Q: The target is a DUF4325 domain-containing protein from Leptospira: MNETVRLSFSGTDLSSRTYGQEQRLILEKLLQNGDKVTIDLRNIESISHSFADELFAVLYSKVGEKTFSEKINFIVKSEDLVQVISDSIRYRCNLQSV

The starting minibinder is: MSEREKKLEELEKLAEELAEEFKKAVKEDPEYKGDNAKFGIYGLNYLLEALKERDAKLAARYMRFARMFIKDKFKEKVEEFEKIVKEV

Predicted complex (target, then binder):
Amino acid sequence: MNETVRLSFSGTDLSSRTYGQEQRLILEKLLQNGDKVTIDLRNIESISHSFADELFAVLYSKVGEKTFSEKINFIVKSEDLVQVISDSIRYRCNLQSV
Amino acid sequence: MSEREKKLEELEKLAEELAEEFKKAVKEDPEYKGDNAKFGIYGLNYLLEALKERDAKLAARYMRFARMFIKDKFKEKVEEFEKIVKEV
Repeated sequence: MNETVRLSFSGTDLSSRTYGQEQRLILEKLLQNGDKVTIDLRNIESISHSFADELFAVLYSKVGEKTFSEKINFIVKSEDLVQVISDSIRYRCNLQSV
Repeated sequence: MSEREKKLEELEKLAEELAEEFKKAVKEDPEYKGDNAKFGIYGLNYLLEALKERDAKLAARYMRFARMFIKDKFKEKVEEFEKIVKEV
């Protein structure tokens, strides 16, 4: 069994789309290697929709539900963060409707 | 009532039952104390909203999102929902 890799982030406020994209590429490589990943948001106070979209919503669209559910786990204390991440994925689900 | 409307009503009943049972599990069951369960609640609420709008394709997408955070305990209801929604 491969190790579970913990992905942590710089700062307390995640707002950079570029940083989100960079972290998504790291996460994609970990998933390609067969690793499970824990997304550690315990020290994060805020997350923008653009960061959440680039890191999580784009990833979900690319790897699909099965890989996401089997390999990714979240550590998160704030309901606000849960809402922003969920809304970002919801938005992309809505765009694929029709 | 049309066949499509009957199936949408079945889906809504299943989704309401699933959402209620999952929310209870998140509150009461130690196995559901993980932070991932919080995302499941949002996903099921989005699913119910889509069904109220009678959008079966969007509901199916929200079920795929929600099921990521719903453990095998609810697998039977999820599978029943997914079977019916394909027929709509």

A: All structures and outcomes here are computed predictions, not measurements.

Q: In the binder, Asn36 hydrogen-bonds to target Asn73 and the backbone of target Phe74. What does Asn36Phe do?

A: It scores far below the parent, the best design so far, and has no reliable pose. The ring cannot make those hydrogen bonds and may be too bulky beside the target's strand.

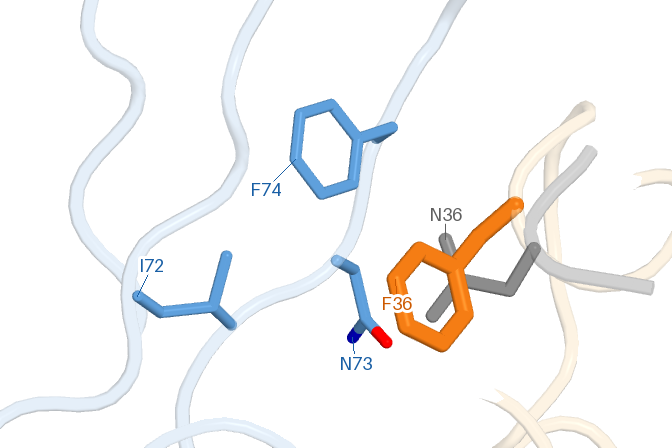
Asn36Phe near target Ile72, Asn73 and Phe74, with the old side chain gray, the new one orange and target residues blue. Only one of the repeated predictions is pictured each time, with dashes for its possible hydrogen bonds; the text goes by what most predictions agree on, which may be fewer bonds.

Q: Asn36Ala/Arg67Trp changes the same asparagine, plus an arginine that forms a salt bridge with target Glu65. How does it fare?

A: It comes out behind in the prediction, with no trustworthy placement. Two polar contacts are given up at once, and either loss could matter.

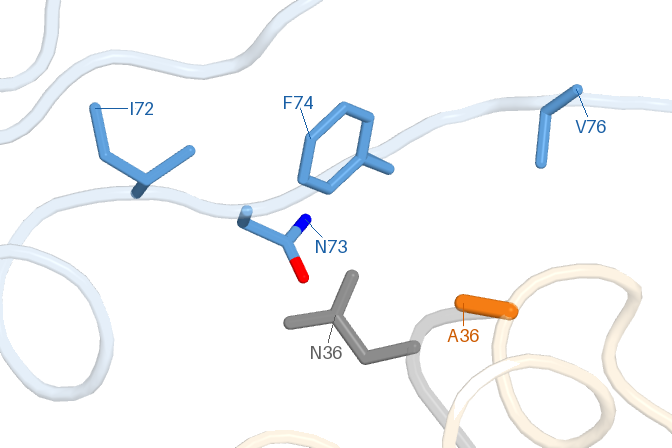
Asn36Ala near target Ile72, Asn73, Phe74 and Val76.

Q: What about Asn36His, again beside target Asn73 and Phe74?

A: It is predicted to be deleterious, and the pose is uncertain. Histidine can hydrogen-bond, but its ring may fit this spot poorly.

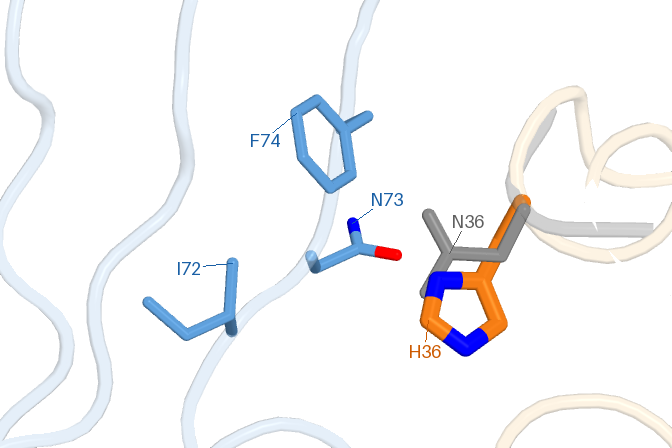
Asn36His near target Ile72, Asn73 and Phe74.

Q: Binder Lys38 rests on target Val82, while Arg61 touches target Gln96 and bonds to the Cys93 backbone. And Lys38Tyr/Arg61Asn?

A: The modelled interaction gets much weaker, with no dependable pose. A rigid ring at 38 or a shorter reach at 61 could be responsible.

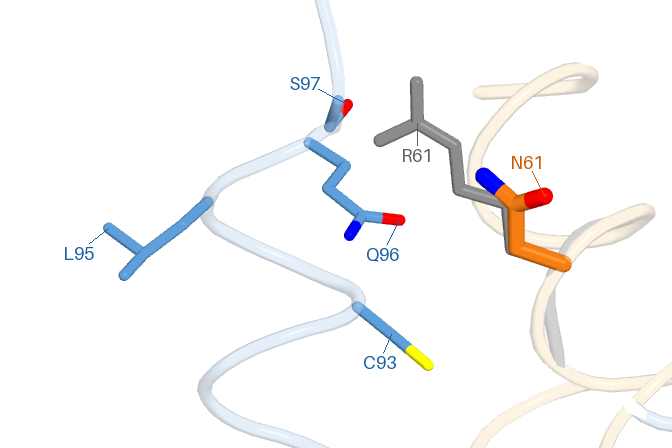
Arg61Asn, laid onto the parent's pose, near target Cys93, Leu95, Gln96 and Ser97.

Q: Binder Tyr46 lies against target Ser86 and Arg90 and hydrogen-bonds to Asp87. What happens with Tyr46Leu?

A: It scores far above the parent and replaces it. Leucine touches only target Arg90, and binder Tyr62 loses its hydrogen bond to that arginine. These losses don't explain the gain, though a smaller side chain may let the helices settle together better.

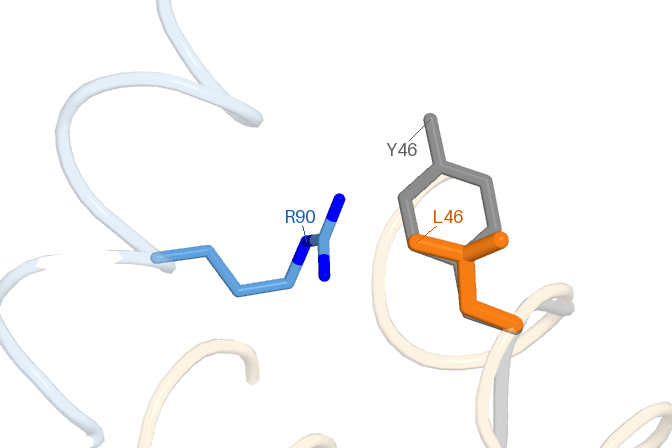
Tyr46Leu beside target Arg90, with the earlier binder laid onto the new pose.

Q: Next is Phe39Asp/Arg61Gln. The phenylalanine nestles among target Phe74, Val76, Val82 and Ile85, and the arginine now touches target Asn94.

A: This is computed to be highly unfavorable, and no convincing pose emerges. Putting a charge into a hydrophobic patch is the likelier cause, although the mutations aren't separated.

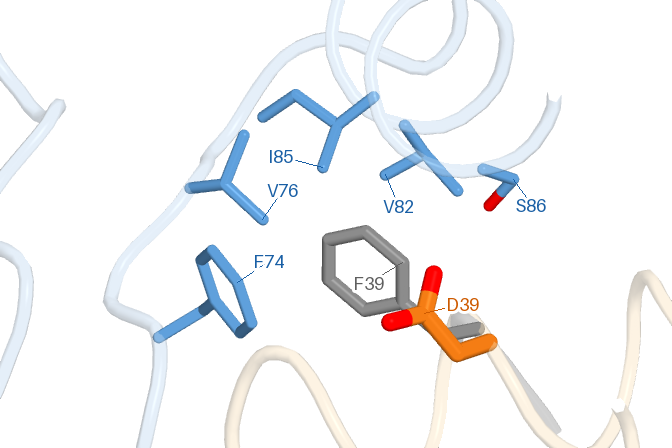
Phe39Asp, laid onto the parent's pose, near target Phe74, Val76, Val82, Ile85 and Ser86.

Q: What about Lys33Leu/Leu48Lys, in a binder loop and helix 2? Neither residue steadily contacts the target.

A: The pair comes out ahead in the prediction and is carried forward. Neither new residue makes steady contact, but binder Tyr62 regains its bond to target Arg90. The effect is presumably indirect.

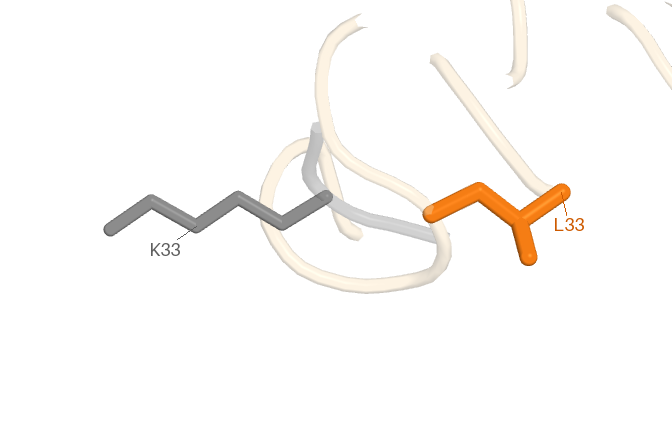
Lys33Leu, with the earlier binder laid onto the new pose and no target residue close enough to draw.

Q: Binder Asp35 touches target Ile75 and Val76, bonding to the Val76 backbone. Asn36 now bonds to the backbone of target Ile72 and Phe74. How does Asp35Asn/Asn36Leu do?

A: It scores far below the parent. Asn35 only grazes the target's strand, Leu36 just touches target Asn73, and binder Tyr62 loses its bond again. Dropping the backbone bonds at both positions together probably loosens this end.

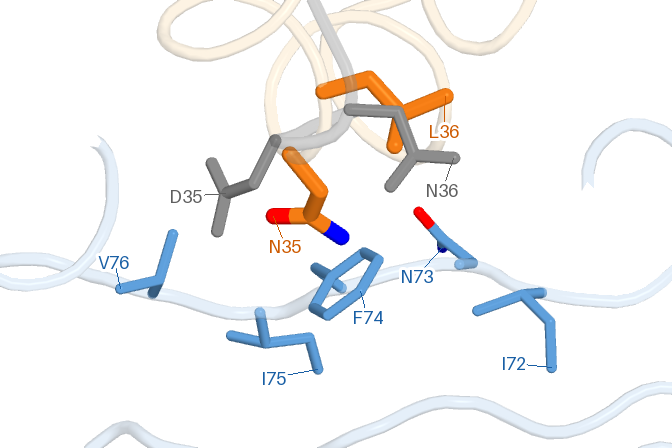
Asp35Asn/Asn36Leu along target Ile72 to Val76.

Q: Binder Arg61 currently leans on target Cys93. What does Arg61Met do?

A: It is predicted to be neutral, so the parent stays. Methionine touches target Asn94 instead, suggesting that the charge at 61 is dispensable.

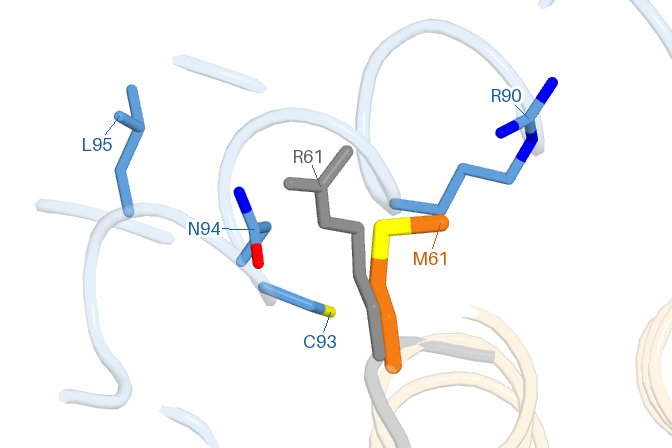
Arg61Met near target Arg90, Cys93, Asn94 and Leu95.

Q: And Asp35Gly/Arg67Lys, changing the partners of target Val76 and Glu65?

A: The modelled interaction gets much weaker. Lys67 keeps the salt bridge. Gly35 makes a backbone bond to target Phe74, but binder Lys38 loses its bond to target Val76, and binder Phe39 no longer touches that valine. This points toward the missing aspartate.

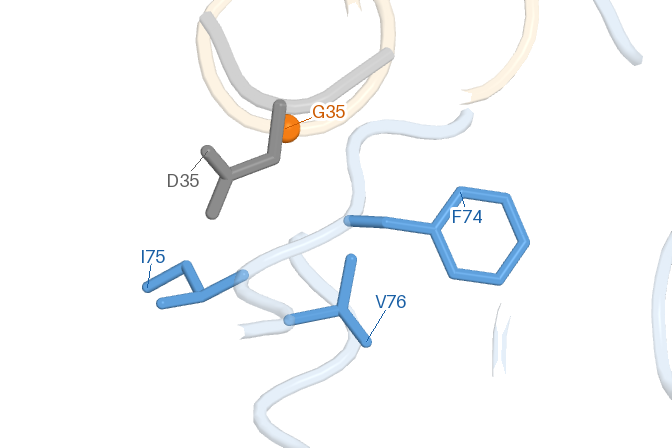
Asp35Gly near target Phe74, Ile75 and Val76.

Q: Binder Lys38 touches target Val82 and bonds to the Val76 backbone, while Tyr62 bonds to target Arg90. What about Lys38Ile/Tyr62Leu?

A: It falls far behind in the prediction and lacks a reliable pose. Neither new side chain can hydrogen-bond, which may explain it, but their shares are unknown.

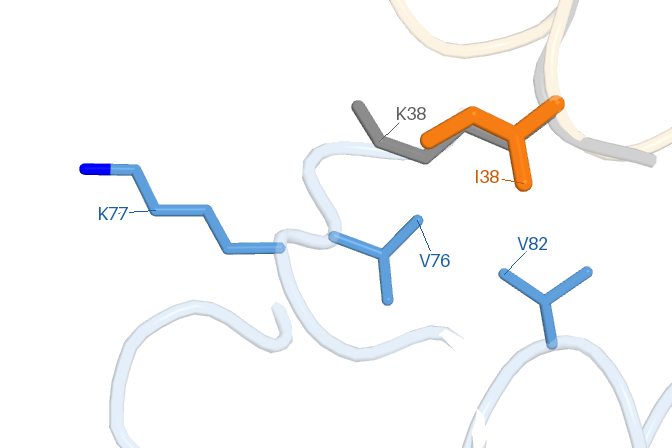
Lys38Ile near target Val76, Lys77 and Val82.

Q: Leu8Phe/Tyr62Asp changes a helix 1 residue with no steady target contact, and that same partner of target Arg90. The result?

A: It is computed to be favorable and becomes the parent. Asp62 forms a salt bridge with Arg90, although binder Arg61 now sits near that like charge. Binder Tyr42 gains contact with target Asp87, and binder Arg64 bonds to the target's Cys93 backbone. The charge pairing is a plausible cause, but Phe8, still without steady contact, could contribute.

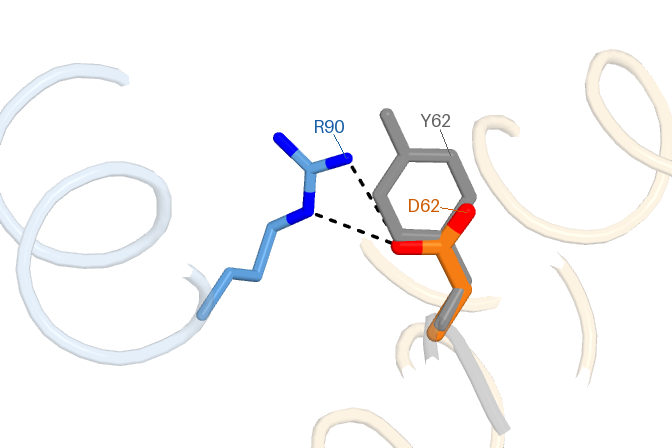
Tyr62Asp beside target Arg90.

Q: What does Asp35Glu/Asn36Asp do to the pair that bonds to the backbone of target Ile72, Phe74 and Val76?

A: It scores below the parent. Glu35 only brushes target Phe74, while Asp36 keeps the bond to Phe74 but not to Ile72. Glutamate may be too long, and aspartate lacks asparagine's hydrogen-bond donor.

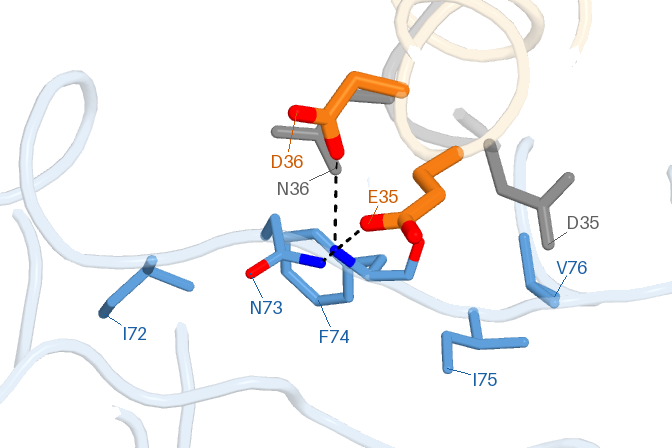
Asp35Glu/Asn36Asp along target Ile72 to Val76.

Q: Binder Met68 sits against target Tyr60, Glu65, Phe68 and Ser69, with a backbone bond to Ser69. How does Met68Gln fare?

A: It is predicted to be deleterious. Glutamine keeps only Tyr60 and Glu65, and binder Tyr42 loses target Asp87. A polar amide probably suits this partly aromatic site poorly.

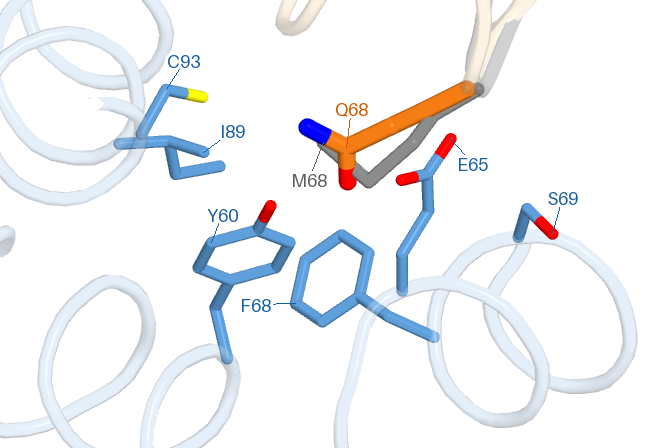
Met68Gln near target Tyr60, Glu65, Phe68 and Ser69.

Q: Next is Lys57Arg/Phe65Pro in binder helix 3. The lysine grazes target Asn94, and the phenylalanine covers target Ser86, Ile89, Arg90 and Cys93.

A: The modelled interaction gets weaker. Arg57 has no steady contact and Pro65 only skims the target, though binder Arg61, Arg64 and Met68 find new contacts. Proline likely costs packing and may distort the helix.

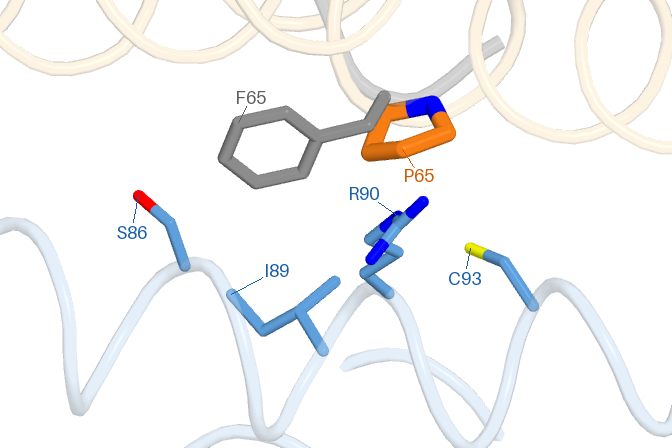
Phe65Pro near target Ser86, Ile89, Arg90 and Cys93.

Q: What about Asp35Tyr alone, at the contact with target Ile75 and Val76?

A: It comes out behind in the prediction. Tyrosine lies on target Asn73 and Ile75 without the bond to Val76. Binder Asn36 and Lys38 also lose backbone bonds, to target Ile72 and Val76. The short aspartate seems to keep its neighbors aligned.

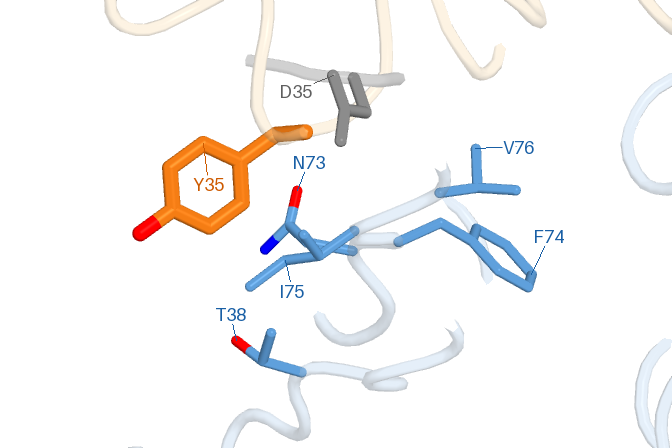
Asp35Tyr near target Asn73, Phe74, Ile75 and Val76.

Q: Binder Ala60 makes only glancing contact with target Asn94. And Ala60Ile?

A: It scores level with the parent and isn't kept. Isoleucine finds no steady contact, and binder Arg64 loses its bond to target Cys93, apparently at little cost.

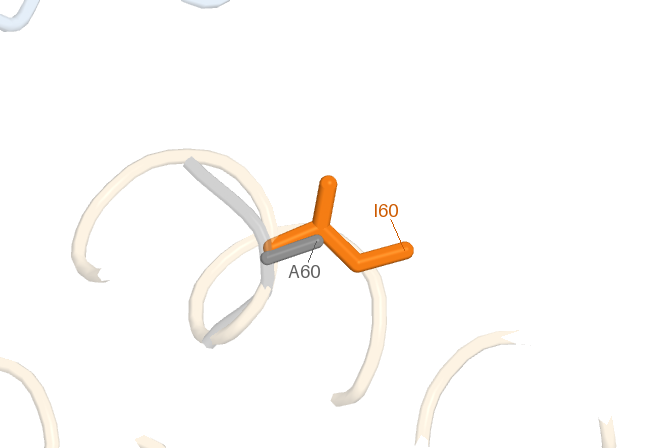
Ala60Ile, with no target residue close enough to draw.

Q: Asn36Val/Leu46Gln changes the residue bonded to target Ile72 and Phe74, and the one resting on target Arg90. What happens?

A: The modelled interaction is about unchanged, so the parent stays. Val36 touches target Asn73, Gln46 still touches Arg90, and binder Phe69 reaches target Phe68. Asn36's hydrogen bonds thus seem dispensable here, perhaps because valine is compact, or because Gln46 compensates.

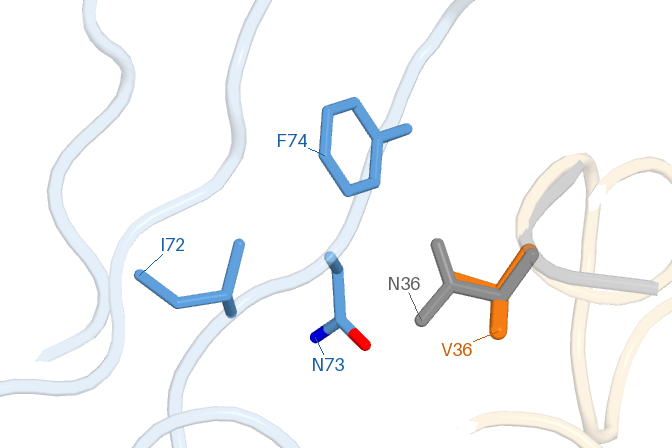
Asn36Val near target Ile72, Asn73 and Phe74.

Q: And Arg67Lys/Met68Leu, at the salt bridge to target Glu65 and the site around target Tyr60 and Phe68?

A: It is predicted to be neutral and isn't adopted. Lys67 keeps the bridge. Leu68 touches only target Tyr60 and Glu65, while binder Phe69 reaches target Phe68 and Phe74. Glutamine kept the same two contacts and scored lower, so hydrophobic character or Phe69's packing may make the difference.

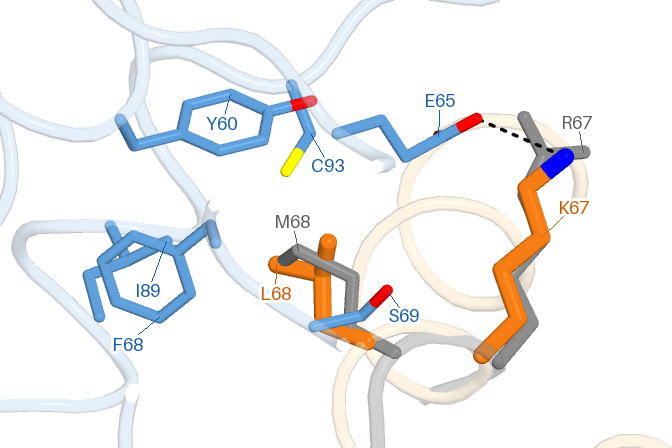
Arg67Lys/Met68Leu near target Tyr60, Glu65, Phe68 and Ser69.

Q: Which design is best overall?

A: The one carrying Leu8Phe/Lys33Leu/Tyr46Leu/Leu48Lys/Tyr62Asp, which scores far above the start and has a confidently predicted interface: MSEREKKFEELEKLAEELAEEFKKAVKEDPEYLGDNAKFGIYGLNLLKEALKERDAKLAARDMRFARMFIKDKFKEKVEEFEKIVKEV

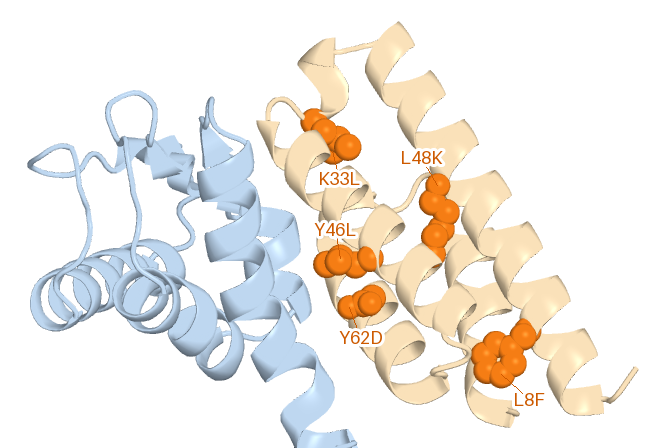
The final complex, with the target pale blue, the binder pale orange and side chains that differ from the start as orange spheres.

Q: What does this target want from a binder?

A: The predictions favor hydrophobic packing flanked by well-placed polar groups. Binder Phe39 fills the patch around target Phe74, Val76, Val82 and Ile85, and binder Phe65 lies along target Ser86 to Cys93, though neither was mutated alone. Binder Met68 covers target Tyr60 and Phe68; leucine there seems tolerable.

Along the target's strand and loop, the predictions favor binder Asp35 and Lys38 bonding to the Val76 backbone, with a compact residue at 36, asparagine or possibly valine. Near target Arg90, they favor leucine over tyrosine at 46, and probably an acid at 62. Opposite target Glu65, either arginine or lysine at 67 supplies the salt bridge. Binder positions 60 and 61 look more forgiving.

The predictions argue against replacing Asp35, rings at 36 and glutamine at 68. Less certainly, since these came in pairs, they disfavor replacing Lys38, a charge at 39 and proline at 65.